# Reshaping a minibinder against a HEPN domain-containing protein

The target, a HEPN domain-containing protein from Erysipelotrichaceae: MPIQLNTKEFYWIKKALDAARDSISRGWYQSALLELRKPAKRLAEQPLPNRLQALVLLTQAQAYRGLNSTTKELKSLKAAQEIFTGIEDSDSNESIACSDRIREIETILTK

The starting binder, 79 residues long: SERRRAFRKLWKFLFRVAIEALEGDDDEALSTLLDEYLASAAPLGRSAFVRFIIRGVKRDEDVSPDERRRFLAIARRKR

The binder's first two helices face a mostly helical target site, running from Trp28 in a loop past Ser31 and Leu34 to the charged Glu35, Arg37 and Lys38. All structures and binding effects here are computed, not measured. Each trial makes swaps in the reference, the best binder so far.

## p.Ser47Ala/p.Ser64Thr

Keep or toss, binding-wise? Either: predicted binding is about the same, so the reference stays. Neither position, in the third helix and a loop respectively, steadily touches the target before or after.

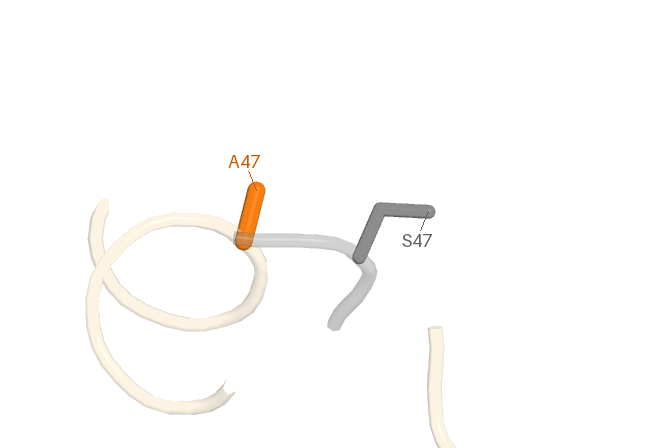
p.Ser47Ala, with no target residue near enough to draw; close-ups show old side chains gray, new ones orange and target residues blue. Each close-up shows one of several predicted models, with close polar atoms joined by dashes; only those that persist from model to model count as bonds in the text.

## p.Glu20Val/p.Tyr37Phe

Is binding preserved in this variant? Preserved and improved, the prediction says, making this the reference. In the first helix, Val20 gives up glutamate's salt bridges to target Arg37 and Lys38 but packs against Leu34 and Arg37. That arginine switches its other salt bridge from binder Glu23 to Asp26. In the second helix, Phe37 loses tyrosine's hydrogen bond to target Ser31 while staying against Trp28. Nonpolar packing may suit these spots, though neither swap is tested alone.

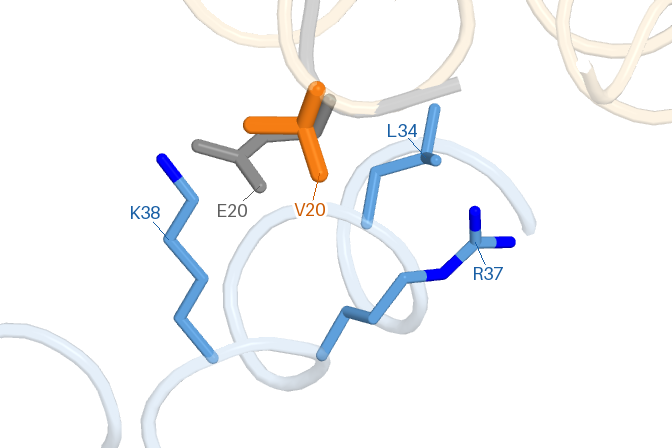
p.Glu20Val beside target Leu34, Arg37 and Lys38.

## p.Val17His/p.Ser40Asp

Do these swaps weaken the interaction? Yes, it is predicted to weaken. His17 keeps valine's contacts with target Leu34 and Glu35, reaches Ser31 and hydrogen-bonds to Glu35, while binder Phe13 loses touch with Glu35. Asp40, in the second helix, rests against target Trp28, which serine only grazed. A new hydrogen bond does not guarantee a gain.

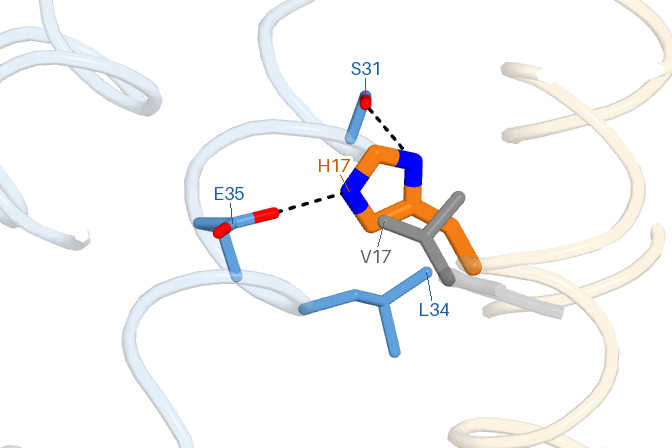
p.Val17His beside target Ser31, Leu34 and Glu35.

## p.Phe13Leu/p.Val20Ala

Keep this pair or toss it? Toss; predicted binding is far worse, with no reliable placement on the target. In the reference, Phe13 covers target Trp28, Ser31 and Glu35, and Val20 meets Leu34 and Arg37. Shrinking both probably leaves the first helix fitting too loosely.

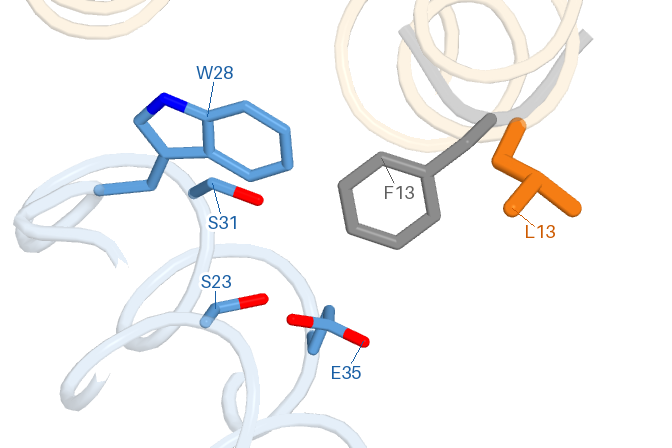
p.Phe13Leu overlaid on the reference pose, near target Trp28, Ser31 and Glu35.

## p.Leu10Phe/p.Glu36Asp

Does binding survive these swaps? No, it is predicted to fall sharply, and the pose becomes uncertain. Binder Leu10 normally leans on target Trp28, while Glu36 hydrogen-bonds to the backbone of target Tyr29, Gln30 and Ser31. Aspartate, one carbon shorter, may not reach that backbone; phenylalanine may also crowd Trp28.

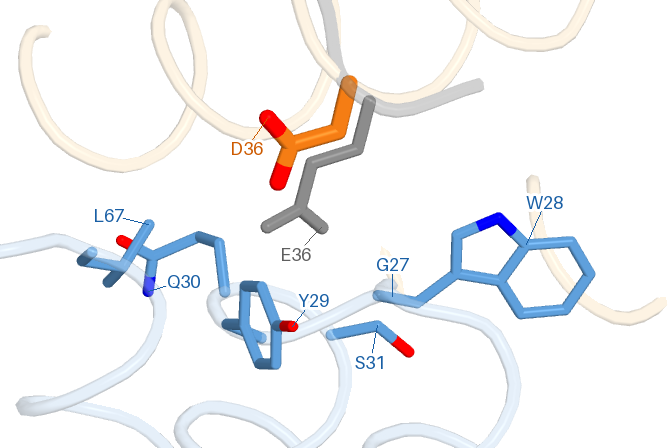
p.Glu36Asp overlaid on the reference pose, near target Trp28 through Ser31.

## p.Glu36Gly/p.Phe37His

Does this pair loosen the interaction? Yes, greatly in the prediction, which finds no convincing pose. Glycine removes the side chain that binds the target backbone and tends to destabilize helices. Histidine puts a more polar ring where Phe37 meets target Trp28.

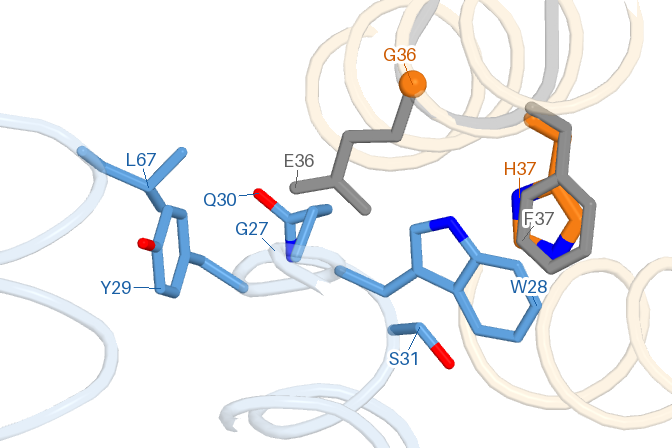
p.Glu36Gly/p.Phe37His overlaid on the reference pose, near target Trp28 through Ser31.

## p.Glu23Met/p.Ala29Trp

Are these swaps worth keeping? No; computed binding is much worse, and the binder has no trustworthy position. Methionine cannot reproduce Glu23's salt bridge to target Lys38, and tryptophan may be too large where Ala29 sits against target Gln30.

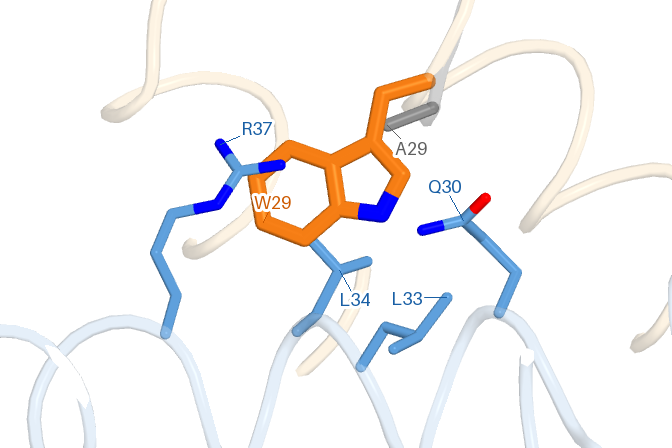
p.Ala29Trp overlaid on the reference pose, near target Gln30, Leu34 and Arg37.

## p.Arg16Lys/p.Ser40Asp

Is binding preserved here? Preserved and greatly improved, by prediction; this becomes the reference. Neither arginine nor lysine at first-helix position 16 steadily contacts the target. Asp40 again settles against target Trp28, and binder Phe13 again leaves Glu35. These modest changes do not explain so large a gain, but they suggest His17 was the liability in Asp40's earlier pairing.

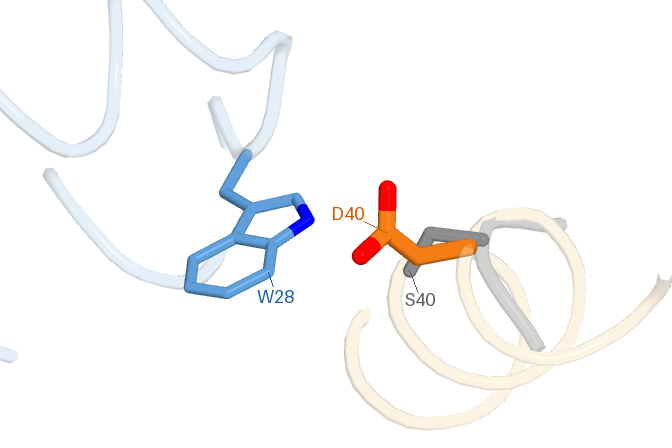
p.Ser40Asp beside target Trp28.

## p.Phe13Gln/p.Ser47Ala

Does this combination weaken the interaction? No, the modelled interaction tightens, and both swaps join the reference. Gln13 retains phenylalanine's packing against target Trp28 and adds hydrogen bonds to Ser31 and Glu35, polar groups that an amide suits. Ala47 still makes no steady contact and was part of a neutral pair earlier, so Gln13 is the likelier contributor.

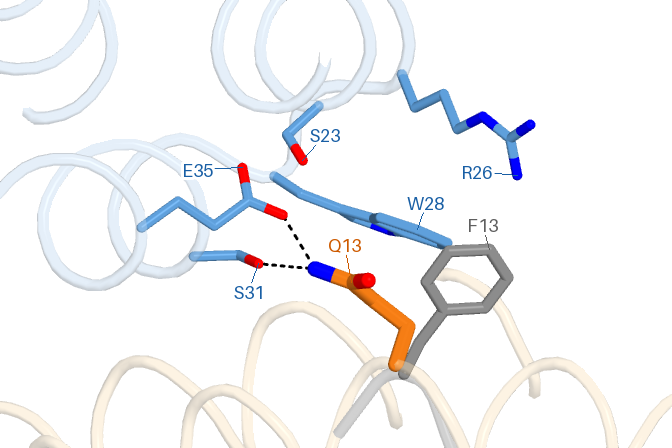
p.Phe13Gln beside target Trp28, Ser31 and Glu35.

## p.Val17Gln/p.Leu33Trp

Keep or toss? Toss; predicted binding drops steeply, with no dependable pose. Binder Val17 and Leu33 both lie against target Ser31 and Leu34, one from each helix. A longer polar chain and a bulky ring probably disturb this close fit.

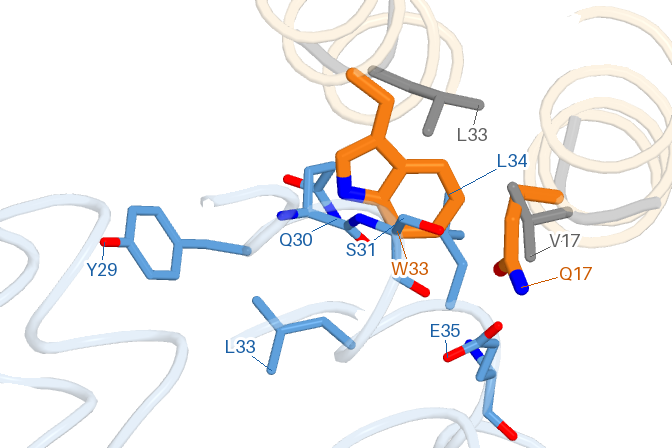
p.Val17Gln/p.Leu33Trp overlaid on the reference pose, near target Ser31, Leu34 and Glu35.

## p.Val17His/p.Asp40Glu

Does binding hold up in this variant? No, predicted binding is greatly reduced. His17 again hydrogen-bonds to target Glu35, Glu40 stays against Trp28, and binder Glu36 gains a hydrogen bond to Ser31. However, Gln13 loses its bonds to Ser31 and Glu35, and Leu10 leaves Trp28. Histidine may displace its neighbours along the first helix.

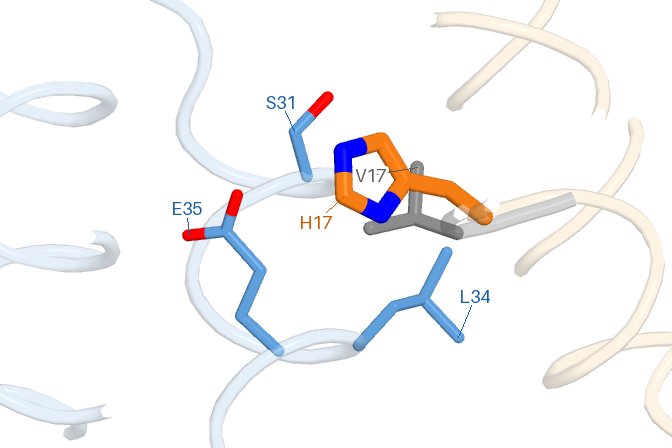
p.Val17His beside target Ser31, Leu34 and Glu35.

## p.Leu10Phe/p.Phe37Ile

Do these swaps weaken the interaction? Yes, severely in the model, leaving the pose in doubt. Binder Leu10 and Phe37 both touch target Trp28. Moving the aromatic ring from one helix to the other keeps both positions hydrophobic, so shape seems to matter too.

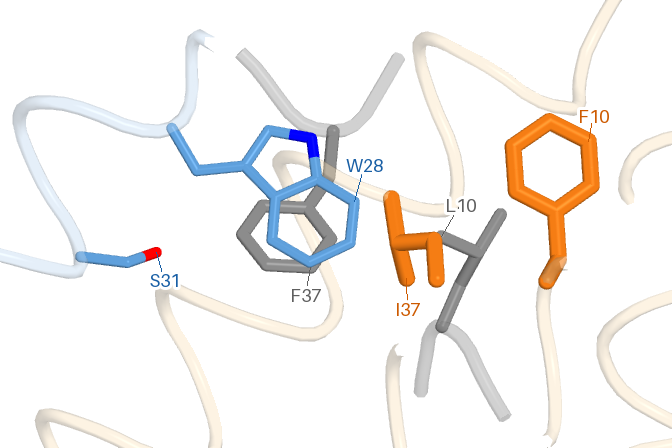
p.Leu10Phe/p.Phe37Ile beside target Trp28 and Ser31.

## p.Lys16Tyr/p.Glu36Trp

Should this pair stay or go? Go; binding is predicted to be far poorer, with no credible docking. Lys16 only brushes target Glu35, so the likelier culprit is tryptophan, which cannot mimic Glu36's carboxylate against the target backbone.

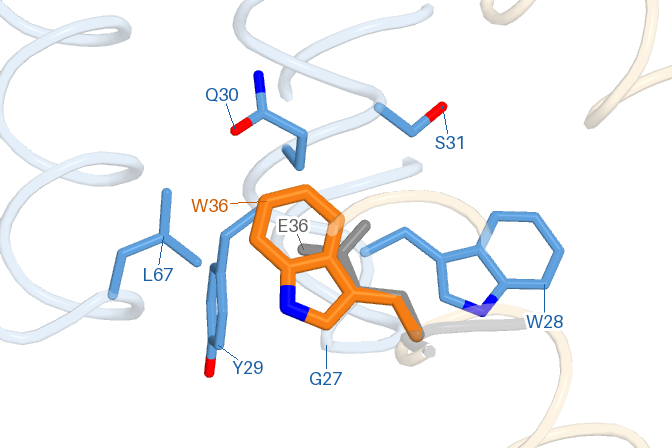
p.Glu36Trp overlaid on the reference pose, near target Trp28 through Ser31.

## p.Glu36Met/p.Asp40Thr

Is binding maintained with these swaps? No, computed binding falls a long way, and placement is unreliable. Methionine offers roughly glutamate's reach without its strong hydrogen-bond acceptors, suggesting length alone is insufficient. Threonine also replaces Asp40 beside target Trp28, so blame may be shared.

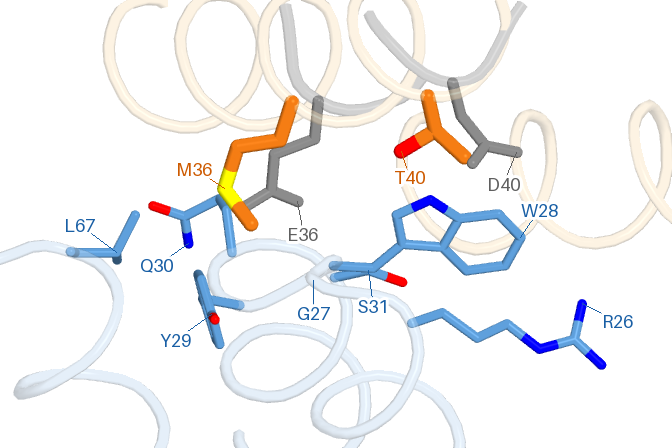
p.Glu36Met/p.Asp40Thr overlaid on the reference pose, near target Trp28 through Ser31.

## p.Glu36Asp/p.Phe37Tyr

Does this pair weaken the interaction? Yes, the prediction is far weaker and gives no firm pose. Tyrosine restores the starting residue beside target Trp28, which did permit a pose originally. That points toward Asp36 falling short of the target backbone.

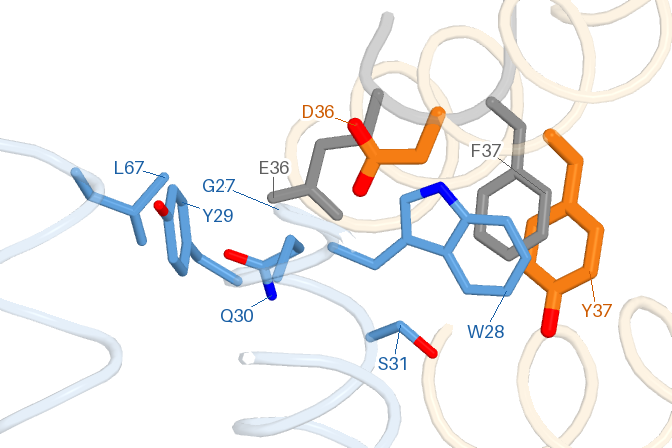
p.Glu36Asp/p.Phe37Tyr beside target Trp28 through Ser31.

## p.Ala29Phe/p.Phe37Tyr

Keep or toss these two? Toss; expected binding is much worse, and no clear pose emerges. Tyr37 returns a hydroxyl near target Trp28, while phenylalanine replaces the small Ala29 against target Gln30. As with tryptophan there, crowding is a plausible cause.

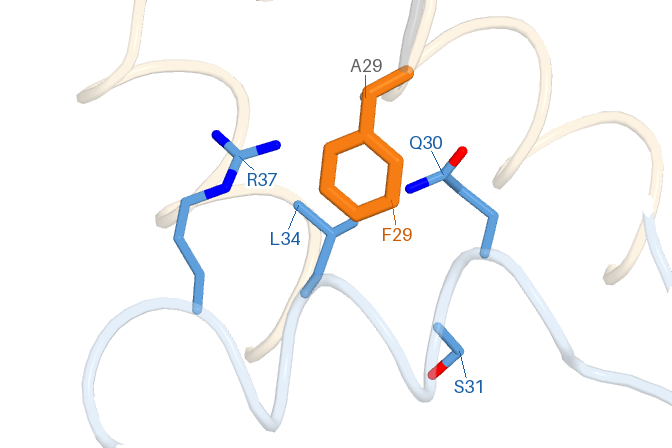
p.Ala29Phe overlaid on the reference pose, near target Gln30, Leu34 and Arg37.

## p.Ala21Glu/p.Asp40Leu

Is binding preserved in this variant? No, it is predicted to drop heavily, with the pose unresolved. Ala21, in the first helix, touches target Leu34, probably a poor neighbour for a larger, charged glutamate. Leucine also removes Asp40's charge beside target Trp28.

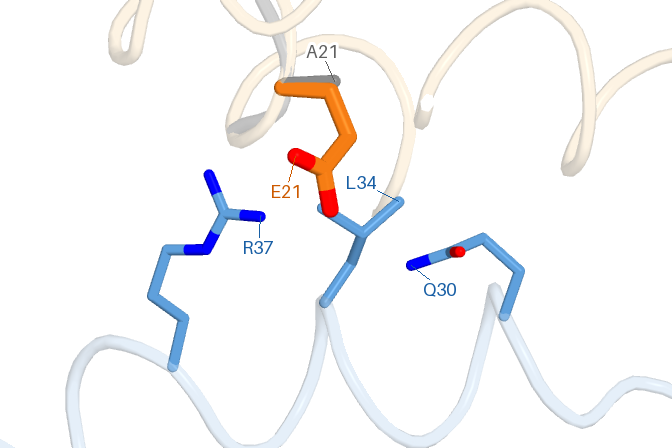
p.Ala21Glu overlaid on the reference pose, near target Gln30, Leu34 and Arg37.

## What the target wants

The best design carries p.Phe13Gln/p.Arg16Lys/p.Glu20Val/p.Tyr37Phe/p.Ser40Asp/p.Ser47Ala and is predicted to bind far better than the start, through a confidently modelled interface.

Its sequence: SERRRAFRKLWKQLFKVAIVALEGDDDEALSTLLDEFLADAAPLGRAAFVRFIIRGVKRDEDVSPDERRRFLAIARRKR

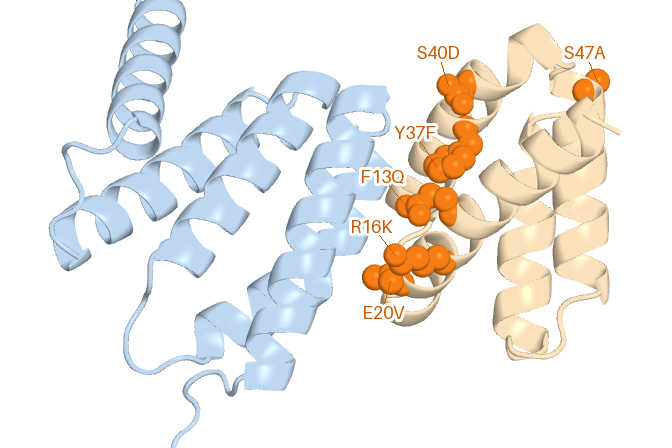
The final complex, target pale blue and binder pale orange, with changed side chains as orange spheres.

The predictions favor surrounding target Trp28 with binder Leu10, Gln13, Phe37 and Asp40, with Gln13's amide also bonding to target Ser31 and Glu35. Binder position 36 appears to need glutamate's reach and carboxylate to engage the backbone of target Tyr29 through Ser31. Around target Leu34, they favor aliphatic side chains: Val17, Val20, Ala21 and Leu33. Small Ala29 and Thr32 lie against target Gln30, while acidic Glu23 and Asp26 pair with target Lys38 and Arg37, respectively.

Because swaps come in pairs, individual blame remains an inference. Still, the predictions argue against replacing binder Glu36, putting large rings at 10, 29 or 33, introducing larger polar side chains at 17 or 21, or shrinking 13 and 20 together.